Interviewer: The target is a bacterial putative pterin-4-alpha-carbinolamine dehydratase.

Its sequence is: MSAPDNHVLDQDELRAALERLDGWTLEGDRLRKRFELADFRAAIAFMVRVAFDAERLGHHPNWSNVYKTVDVEIWSHDLGGVSALCVELAQAMDDAAASSR

The starting minibinder is: MNLYEQFEDEVYKLLDILLKDTSKEVISAIISEAKSLKKEYLKKLADAGNSDETKRLARLTRRLGTIAIKILEEMKANLKNKTVNVPMN

A model of the two together, with the target as the first chain:
């Protein structure tokens, strides 16, 4: 299986991705989501879990944590927009949040 | 299950402890154990050989261990404010 083409997703690809993802929005050329975990320690556990996925994927979120919230922005700086890898990271974050409760 | 995934599972066990108790003493113990696990798994990877895959897993383990420890250290330092800012870029 060849690696997928690394490109900025067009409008149809982005629409399809947003339908698969849980509660992400496209704001400018970036995916955004505010995660709300049960408390501060759940937010930290979530961030560590996401760190594992981000390192595996080689793609990292721009994020900030306040108490139980983690505000996330994902985009490809090199490509100037949202790529398939950005969507993979967003999906991994949704999965990590479900595991972290 | 490769060694990186085993390292990940061990760190996840530490996160389960964190979800139950966030005293400074427990967080310090978790950080110390995470550092020990990082050293242990990097040694296991070094002993496993030098294939491209083993080198990749070692790089992932090293960088992830550093990031995870930094997040936990920031949590410990900011227990009053309940804020962690560890950029990954």
């Amino acid at each position: 299986m060849s690696a997928p083409d690394n490109h900025v997703l067009d409008q149809d690809e982005l629409r399809a991705a947003l339908e698969r993802l849980d509660g992400w929005t496209l704001e400018g050329d970036r995916l955004r989501k505010r995660f709300e975990l049960a408390d501060f320690r759940a937010a930290i556990a979530f961030m560590v879990r996401v760190a594992f996925d981000a390192e595996r994927l080689g793609h990292h979120p721009n994020w900030s944590n306040v108490y139980k919230t983690v505000d996330v922005e994902i985009w490809s700086h090199d490509l100037g927009g949202v790529s398939a890898l950005c969507v993979e990271l967003a999906q991994a974050m949704d999965d990590a949040a479900a595991s972290s409760r | 299950m490769n060694l990186y995934e085993q390292f990940e599972d061990e760190v996840y066990k530490l996160l389960d402890i964190l979800l139950k108790d966030t005293s400074k003493e427990v967080i310090s113990a978790i950080i110390s154990e995470a550092k020990s696990l990082k050293k242990e798994y990097l040694k296991k990877l070094a002993d496993a050989g030098n294939s491209d895959e083993t080198k990749r897993l070692a790089r992932l383990t090293r960088r992830l261990g550093t990031i995870a420890i930094k997040i936990l250290e920031e949590m410990k330092a900011n227990l009053k404010n309940k804020t962690v800012n560890v950029p990954m870029n």

Designer: Every structure and binding outcome here is computed rather than measured.

Interviewer: Binder Leu18, in helix 1, only grazes target Arg41 and Ile44. Would Leu18→Phe help or hurt the interaction?

Designer: Hurt, and badly, the prediction says. No reliable bound arrangement emerges. The larger ring may not fit there, but that is a guess. The starting design remains the incumbent.

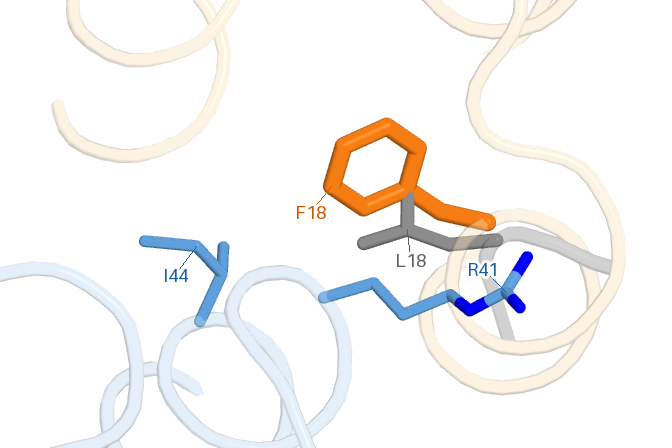
Leu18→Phe is laid onto the earlier design's pose, with the old side chain gray, the new one orange, and target Arg41 and Ile44 blue. Only one of the repeated predictions is pictured each time, with dashes for its possible hydrogen bonds; the discussion ignores those that don't recur across predictions.

Interviewer: Binder Glu8, in helix 1, rests against target Phe52, close to the target's negative Asp53. Does Glu8→Lys improve or worsen binding?

Designer: It improves predicted binding. Lysine keeps the Phe52 contact, so the gain probably comes from removing the repulsion between neighboring negative charges. This candidate becomes the incumbent.

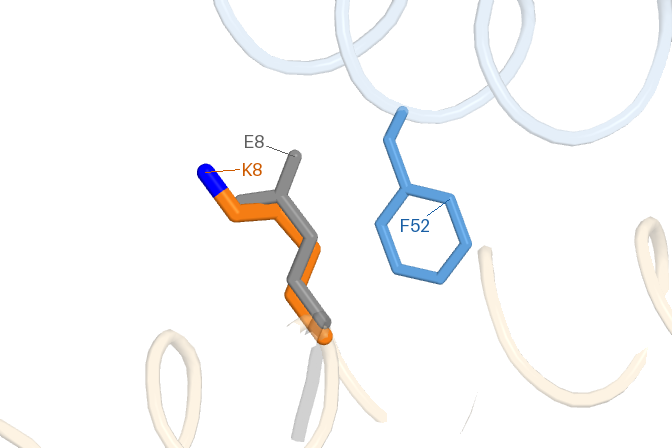
Glu8→Lys is shown with target Phe52.

Interviewer: Binder Val11, in the same helix, also meets target Phe52. Would Val11→Glu make the binder better?

Designer: Probably not; it is predicted to be far worse. Glutamate still reaches Phe52, but binder Tyr4 and Phe7 lose their packing against that ring, and binder Leu15 loses target Ala45. A charge is costly to shield from water, and this one likely unsettles the hydrophobic cluster. Val11 stays.

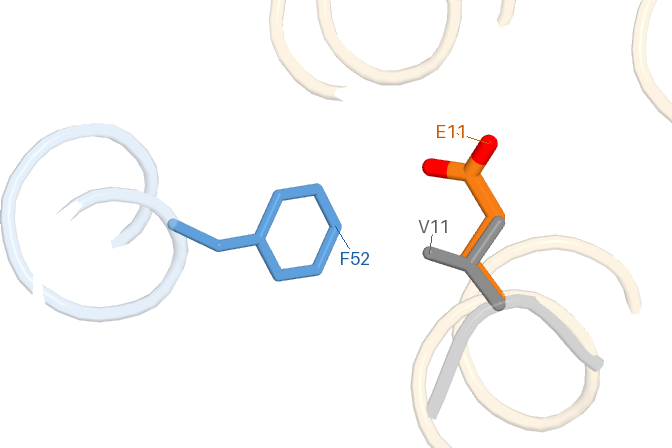
Val11→Glu is shown with target Phe52, the old binder laid onto the new pose.

Interviewer: Binder Lys82, in a loop, lies against target Phe40 and Tyr67, with a backbone-to-backbone hydrogen bond to the latter. Is the Lys82→Asn candidate a stronger binder?

Designer: No, it is predicted to be weaker. Asparagine retains both the packing and the hydrogen bond, so the contacts don't explain the drop. The incumbent stands.

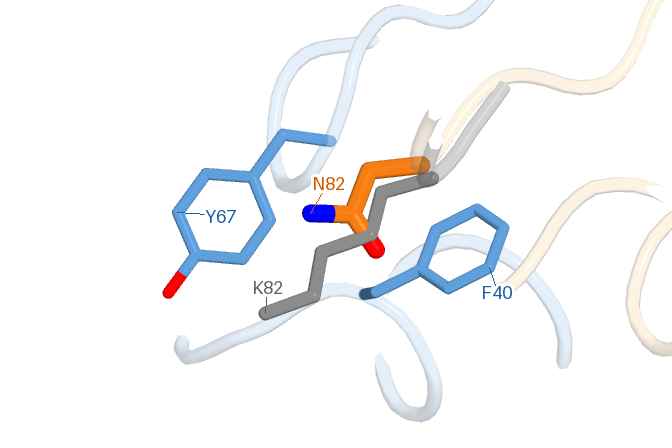
Lys82→Asn is shown with target Phe40 and Tyr67.

Interviewer: The binder's loop residue Thr22 hydrogen-bonds to target Arg41, while its Leu72, in helix 3, hardly reaches target Ile44. Would Thr22→Gly + Leu72→Phe hurt the binder's grip?

Designer: No, the modelled grip improves greatly. Gly22 only brushes Arg41, but Phe72 settles against target Ile44 and Val48, and binder Ile71 gains contact with Ile44. The ring plausibly covers this hydrophobic patch more fully, though neither swap can be credited alone. Both pass into the new incumbent.

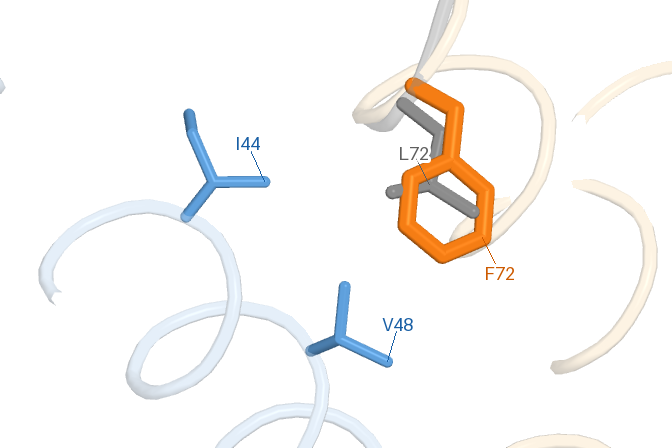
Leu72→Phe is shown with target Ile44 and Val48.

Interviewer: Pro87, in the binder's tail, makes glancing contact with target Trp63. Would Pro87→Val help or hurt?

Designer: Neither, really, by the prediction. Valine finds no consistent target contact, which suggests this side chain contributes little. Pro87 stays.

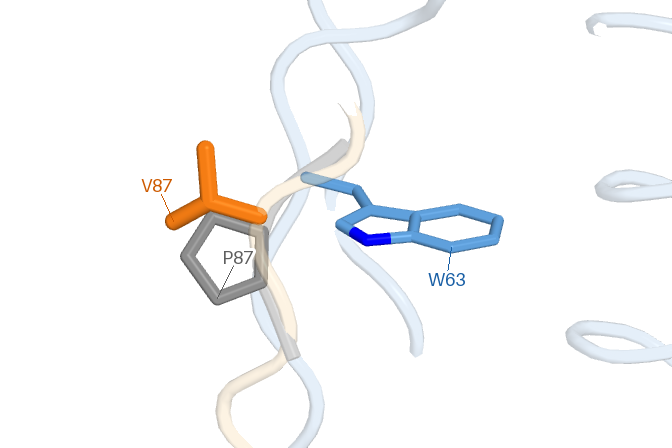
Pro87→Val is shown with target Trp63.

Interviewer: Binder Leu15, in helix 1, sits against target Ala45, Val48 and Arg49. Binder Met75, in helix 3, meets target Phe40, Arg41 and Ile44. Can you tell me whether Leu15→Tyr + Met75→Tyr improves or worsens binding?

Designer: It sharply worsens predicted binding, and the candidate can't be placed on the target with confidence. Rigid rings with polar tips may crowd sites that suit leucine and flexible methionine, but either swap could be responsible. Neither is kept.

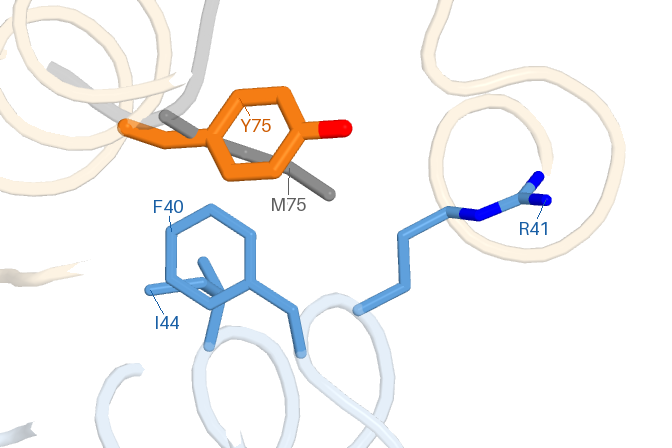
Met75→Tyr is shown with target Phe40, Arg41 and Ile44.

Interviewer: Back to binder Lys82, which touches target Phe40 and Tyr67. Would Lys82→Gly make the binder better?

Designer: Probably not; predicted binding looks unchanged. Glycine gives up the packing but keeps the backbone bond to Tyr67. Binder Leu79 now meets Phe40, perhaps compensating, while binder Thr83 loses its hydrogen bond to the backbone of target Asn65. The lysine side chain seems dispensable, though the incumbent keeps it.

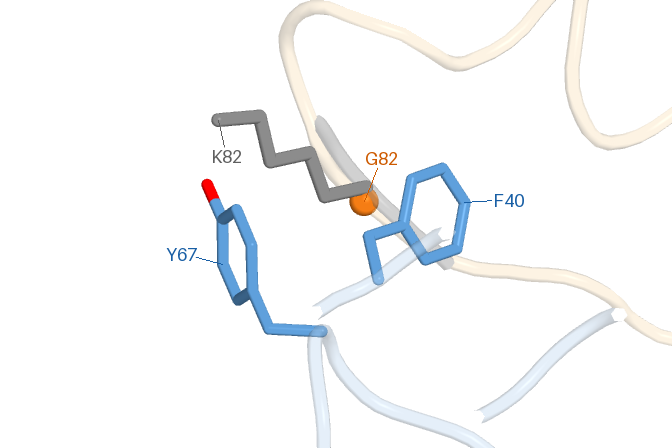
Lys82→Gly is shown with target Phe40 and Tyr67.

Interviewer: Binder Asp21, in a loop, only skims target Arg41. Is the Asp21→Tyr candidate a stronger binder?

Designer: No, it is expected to bind about as well. Tyrosine makes similarly faint contact with Arg41, probably because the position lies at the rim of the interface. The incumbent holds.

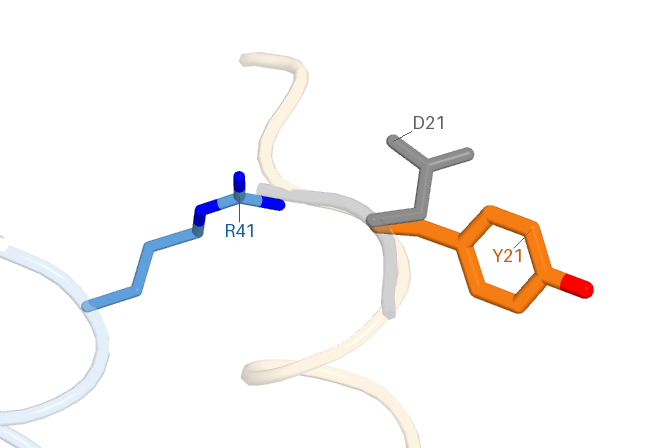
Asp21→Tyr is shown with target Arg41.

Interviewer: Binder Lys20, in helix 1, grazes target Arg41, and the binder's terminal Asn89 leans on target His60. Would Lys20→Arg + Asn89→Gln hurt the grip?

Designer: No, binding is predicted to hold steady. Arg20 still only grazes Arg41, while Gln89 leaves His60 and brushes target Asn62. Both swaps conserve the chemistry at what seem to be peripheral positions. Neither is carried forward.

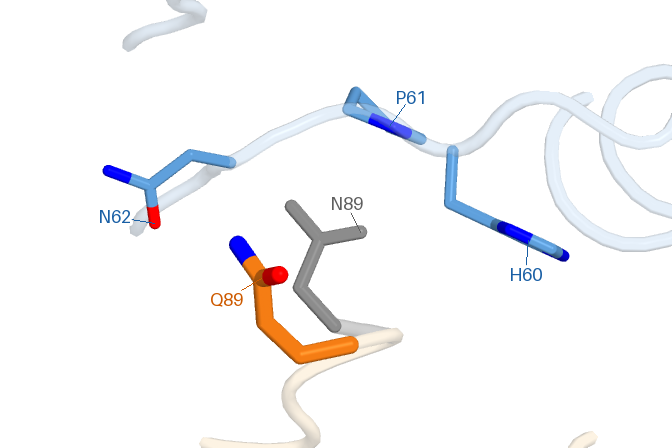
Asn89→Gln is shown with target His60, Pro61 and Asn62.

Interviewer: Binder Leu15 contacts target Ala45, Val48 and Arg49, and binder Arg63, in helix 3, forms a salt bridge with target Glu55. Would Leu15→Trp + Arg63→Gln help or hurt?

Designer: Hurt, by a large predicted margin, with no dependable model of the complex. Tryptophan may be too bulky against the target helix, and neutral glutamine can't form a salt bridge. Both candidates with a ring at binder position 15 fare badly, but each carries another swap, so the cause stays uncertain. The incumbent is unchanged.

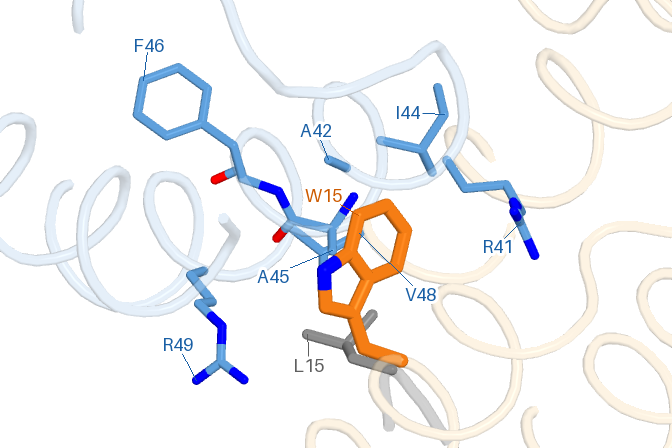
Leu15→Trp is laid onto the earlier design's pose, with target Arg41, Ala42, Ile44, Ala45, Phe46, Val48 and Arg49.

Interviewer: Binder Asp21 scarcely touches target Arg41, and binder Ile67, in helix 3, just reaches target Ala51. Does Asp21→Tyr + Ile67→Tyr improve or worsen binding?

Designer: Neither; the prediction looks neutral. Tyr21 stays marginal. The binder's new Tyr67 presses against target Ala51 and Trp63, but binder Val86 loses its backbone hydrogen bond to Trp63. Since Asp21→Tyr is neutral alone, that gain and loss may simply cancel. Neither swap is kept.

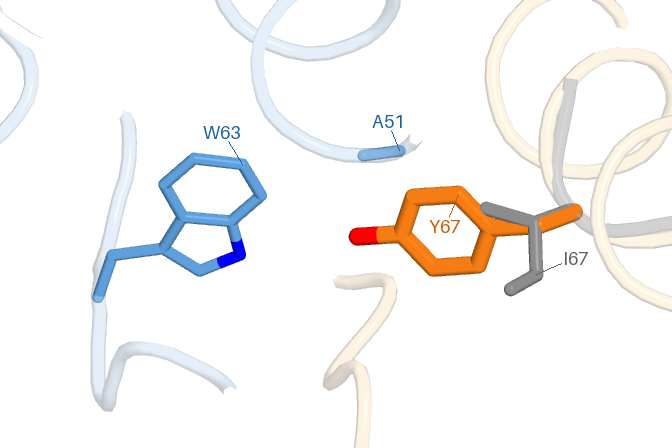
Ile67→Tyr is shown with target Ala51 and Trp63.

Interviewer: Met88, in the binder's tail, nestles among target Ala51, Ala54, His60, Pro61 and Trp63. Would Met88→Ile make the binder better?

Designer: Probably not; computed binding is about the same. The shorter isoleucine keeps His60, Pro61 and Trp63 but misses the alanines, and binder Thr83 loses its bond to target Asn65. The remaining hydrophobic contact appears sufficient. Met88 stays.

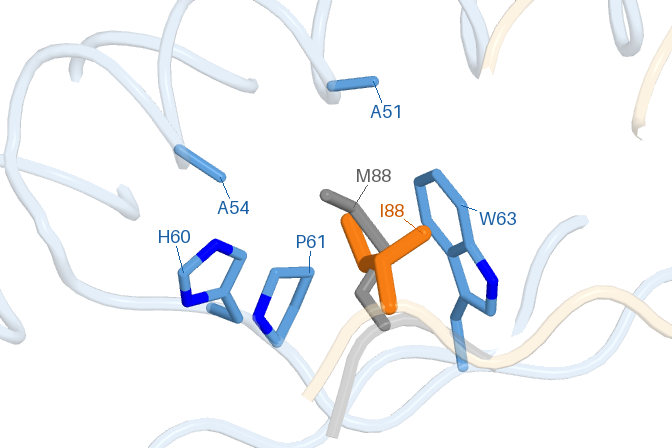
Met88→Ile is shown with target Ala51, Ala54, His60, Pro61 and Trp63.

Interviewer: Take binder Asp21 again, at the fringe of target Arg41. Is the Asp21→Glu candidate a stronger binder?

Designer: No, it binds about as well in the prediction. Binder Leu18 gains a backbone hydrogen bond to Arg41, but glutamate itself still hardly engages that arginine. A longer acid apparently isn't enough to make a useful charge pair, and Asp21 stays.

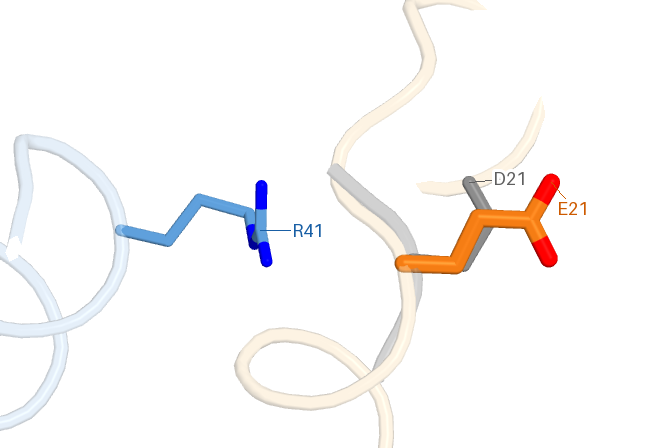
Asp21→Glu is shown with target Arg41.

Interviewer: Binder Leu64, in helix 3, lies against target Ala51, Phe52 and Glu55. Would Leu64→Ala hurt the grip?

Designer: No, it is predicted to improve it. Alanine keeps Phe52 and Glu55, while binder Ile67 takes up Ala51. Binder Tyr4 gains a hydrogen bond to the Phe52 backbone, though binder Tyr12 loses contact with that residue. Binder Leu18 trades packing against target Arg41 for a backbone hydrogen bond. The smaller side chain may let the helices seat more comfortably. This candidate becomes the incumbent.

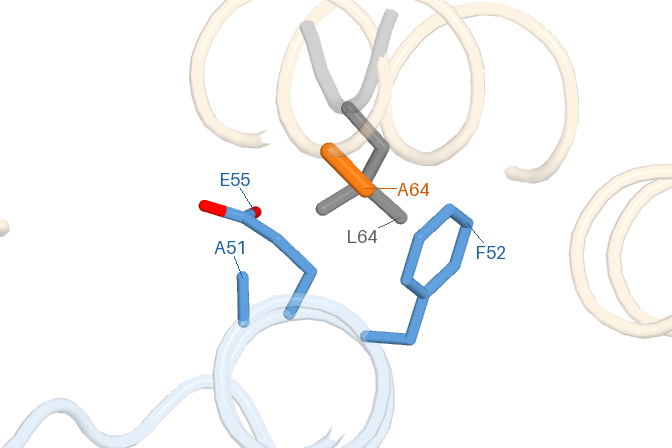
Leu64→Ala is shown with target Ala51, Phe52 and Glu55.

Interviewer: Binder Lys82 still rests on target Phe40 and Tyr67 and bonds to the latter's backbone. Would Lys82→His help or hurt?

Designer: Neither, really, as modelled. Histidine preserves those contacts, while binder Thr83 loses its bond to target Asn65. Tolerance of both histidine and glycine suggests the backbone matters most here, although that leaves asparagine's drop, on an earlier incumbent, unexplained. Lys82 stays.

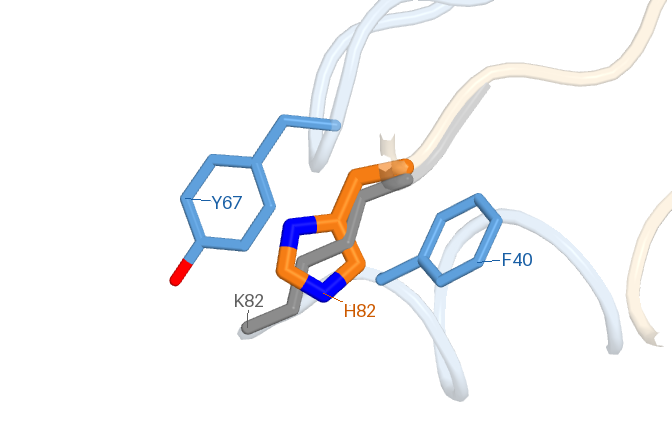
Lys82→His is shown with target Phe40 and Tyr67.

Interviewer: Which candidate comes out best overall?

Designer: The one carrying Glu8→Lys + Thr22→Gly + Leu64→Ala + Leu72→Phe. It is predicted to bind far better than the start, with a confidently modelled interface.

Its sequence is: MNLYEQFKDEVYKLLDILLKDGSKEVISAIISEAKSLKKEYLKKLADAGNSDETKRLARLTRRAGTIAIKIFEEMKANLKNKTVNVPMN

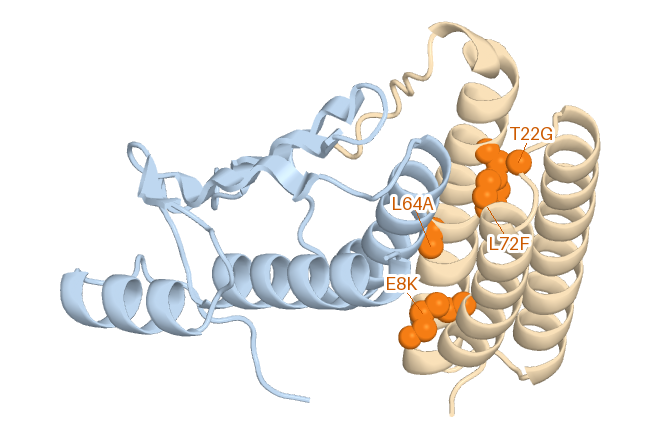
The whole final complex is shown with the target pale blue, the binder pale orange, and side chains that differ from the start as orange spheres.

Interviewer: What does this target want from a binder?

Designer: The predictions favor well-fitted hydrophobic cover along the target's helical face. Binder Tyr4, Phe7 and Val11 gather around target Phe52, and binder Leu15 and Leu19 flank target Ala45. Binder Ile71, Phe72 and Met75 cover the patch around target Ile44, with the ring at 72 favored in company with Gly22. Bigger isn't always better: at binder position 64, alanine beats leucine.

Near the target's acidic Asp53, they favor lysine over glutamate at binder position 8, and the best candidate keeps Arg63 paired with target Glu55. In the binder's tail, positions 82, 84 and 86 make backbone hydrogen bonds to target Tyr67, Asn65 and Trp63, and either methionine or isoleucine serves at 88. The swaps at binder positions 20, 21, 87 and 89 offer little.

The predictions argue against an acid at binder position 11, phenylalanine at 18 and asparagine at 82. Large rings at 15 or 75 and loss of the charge at 63 also look risky, though that evidence comes only from paired swaps.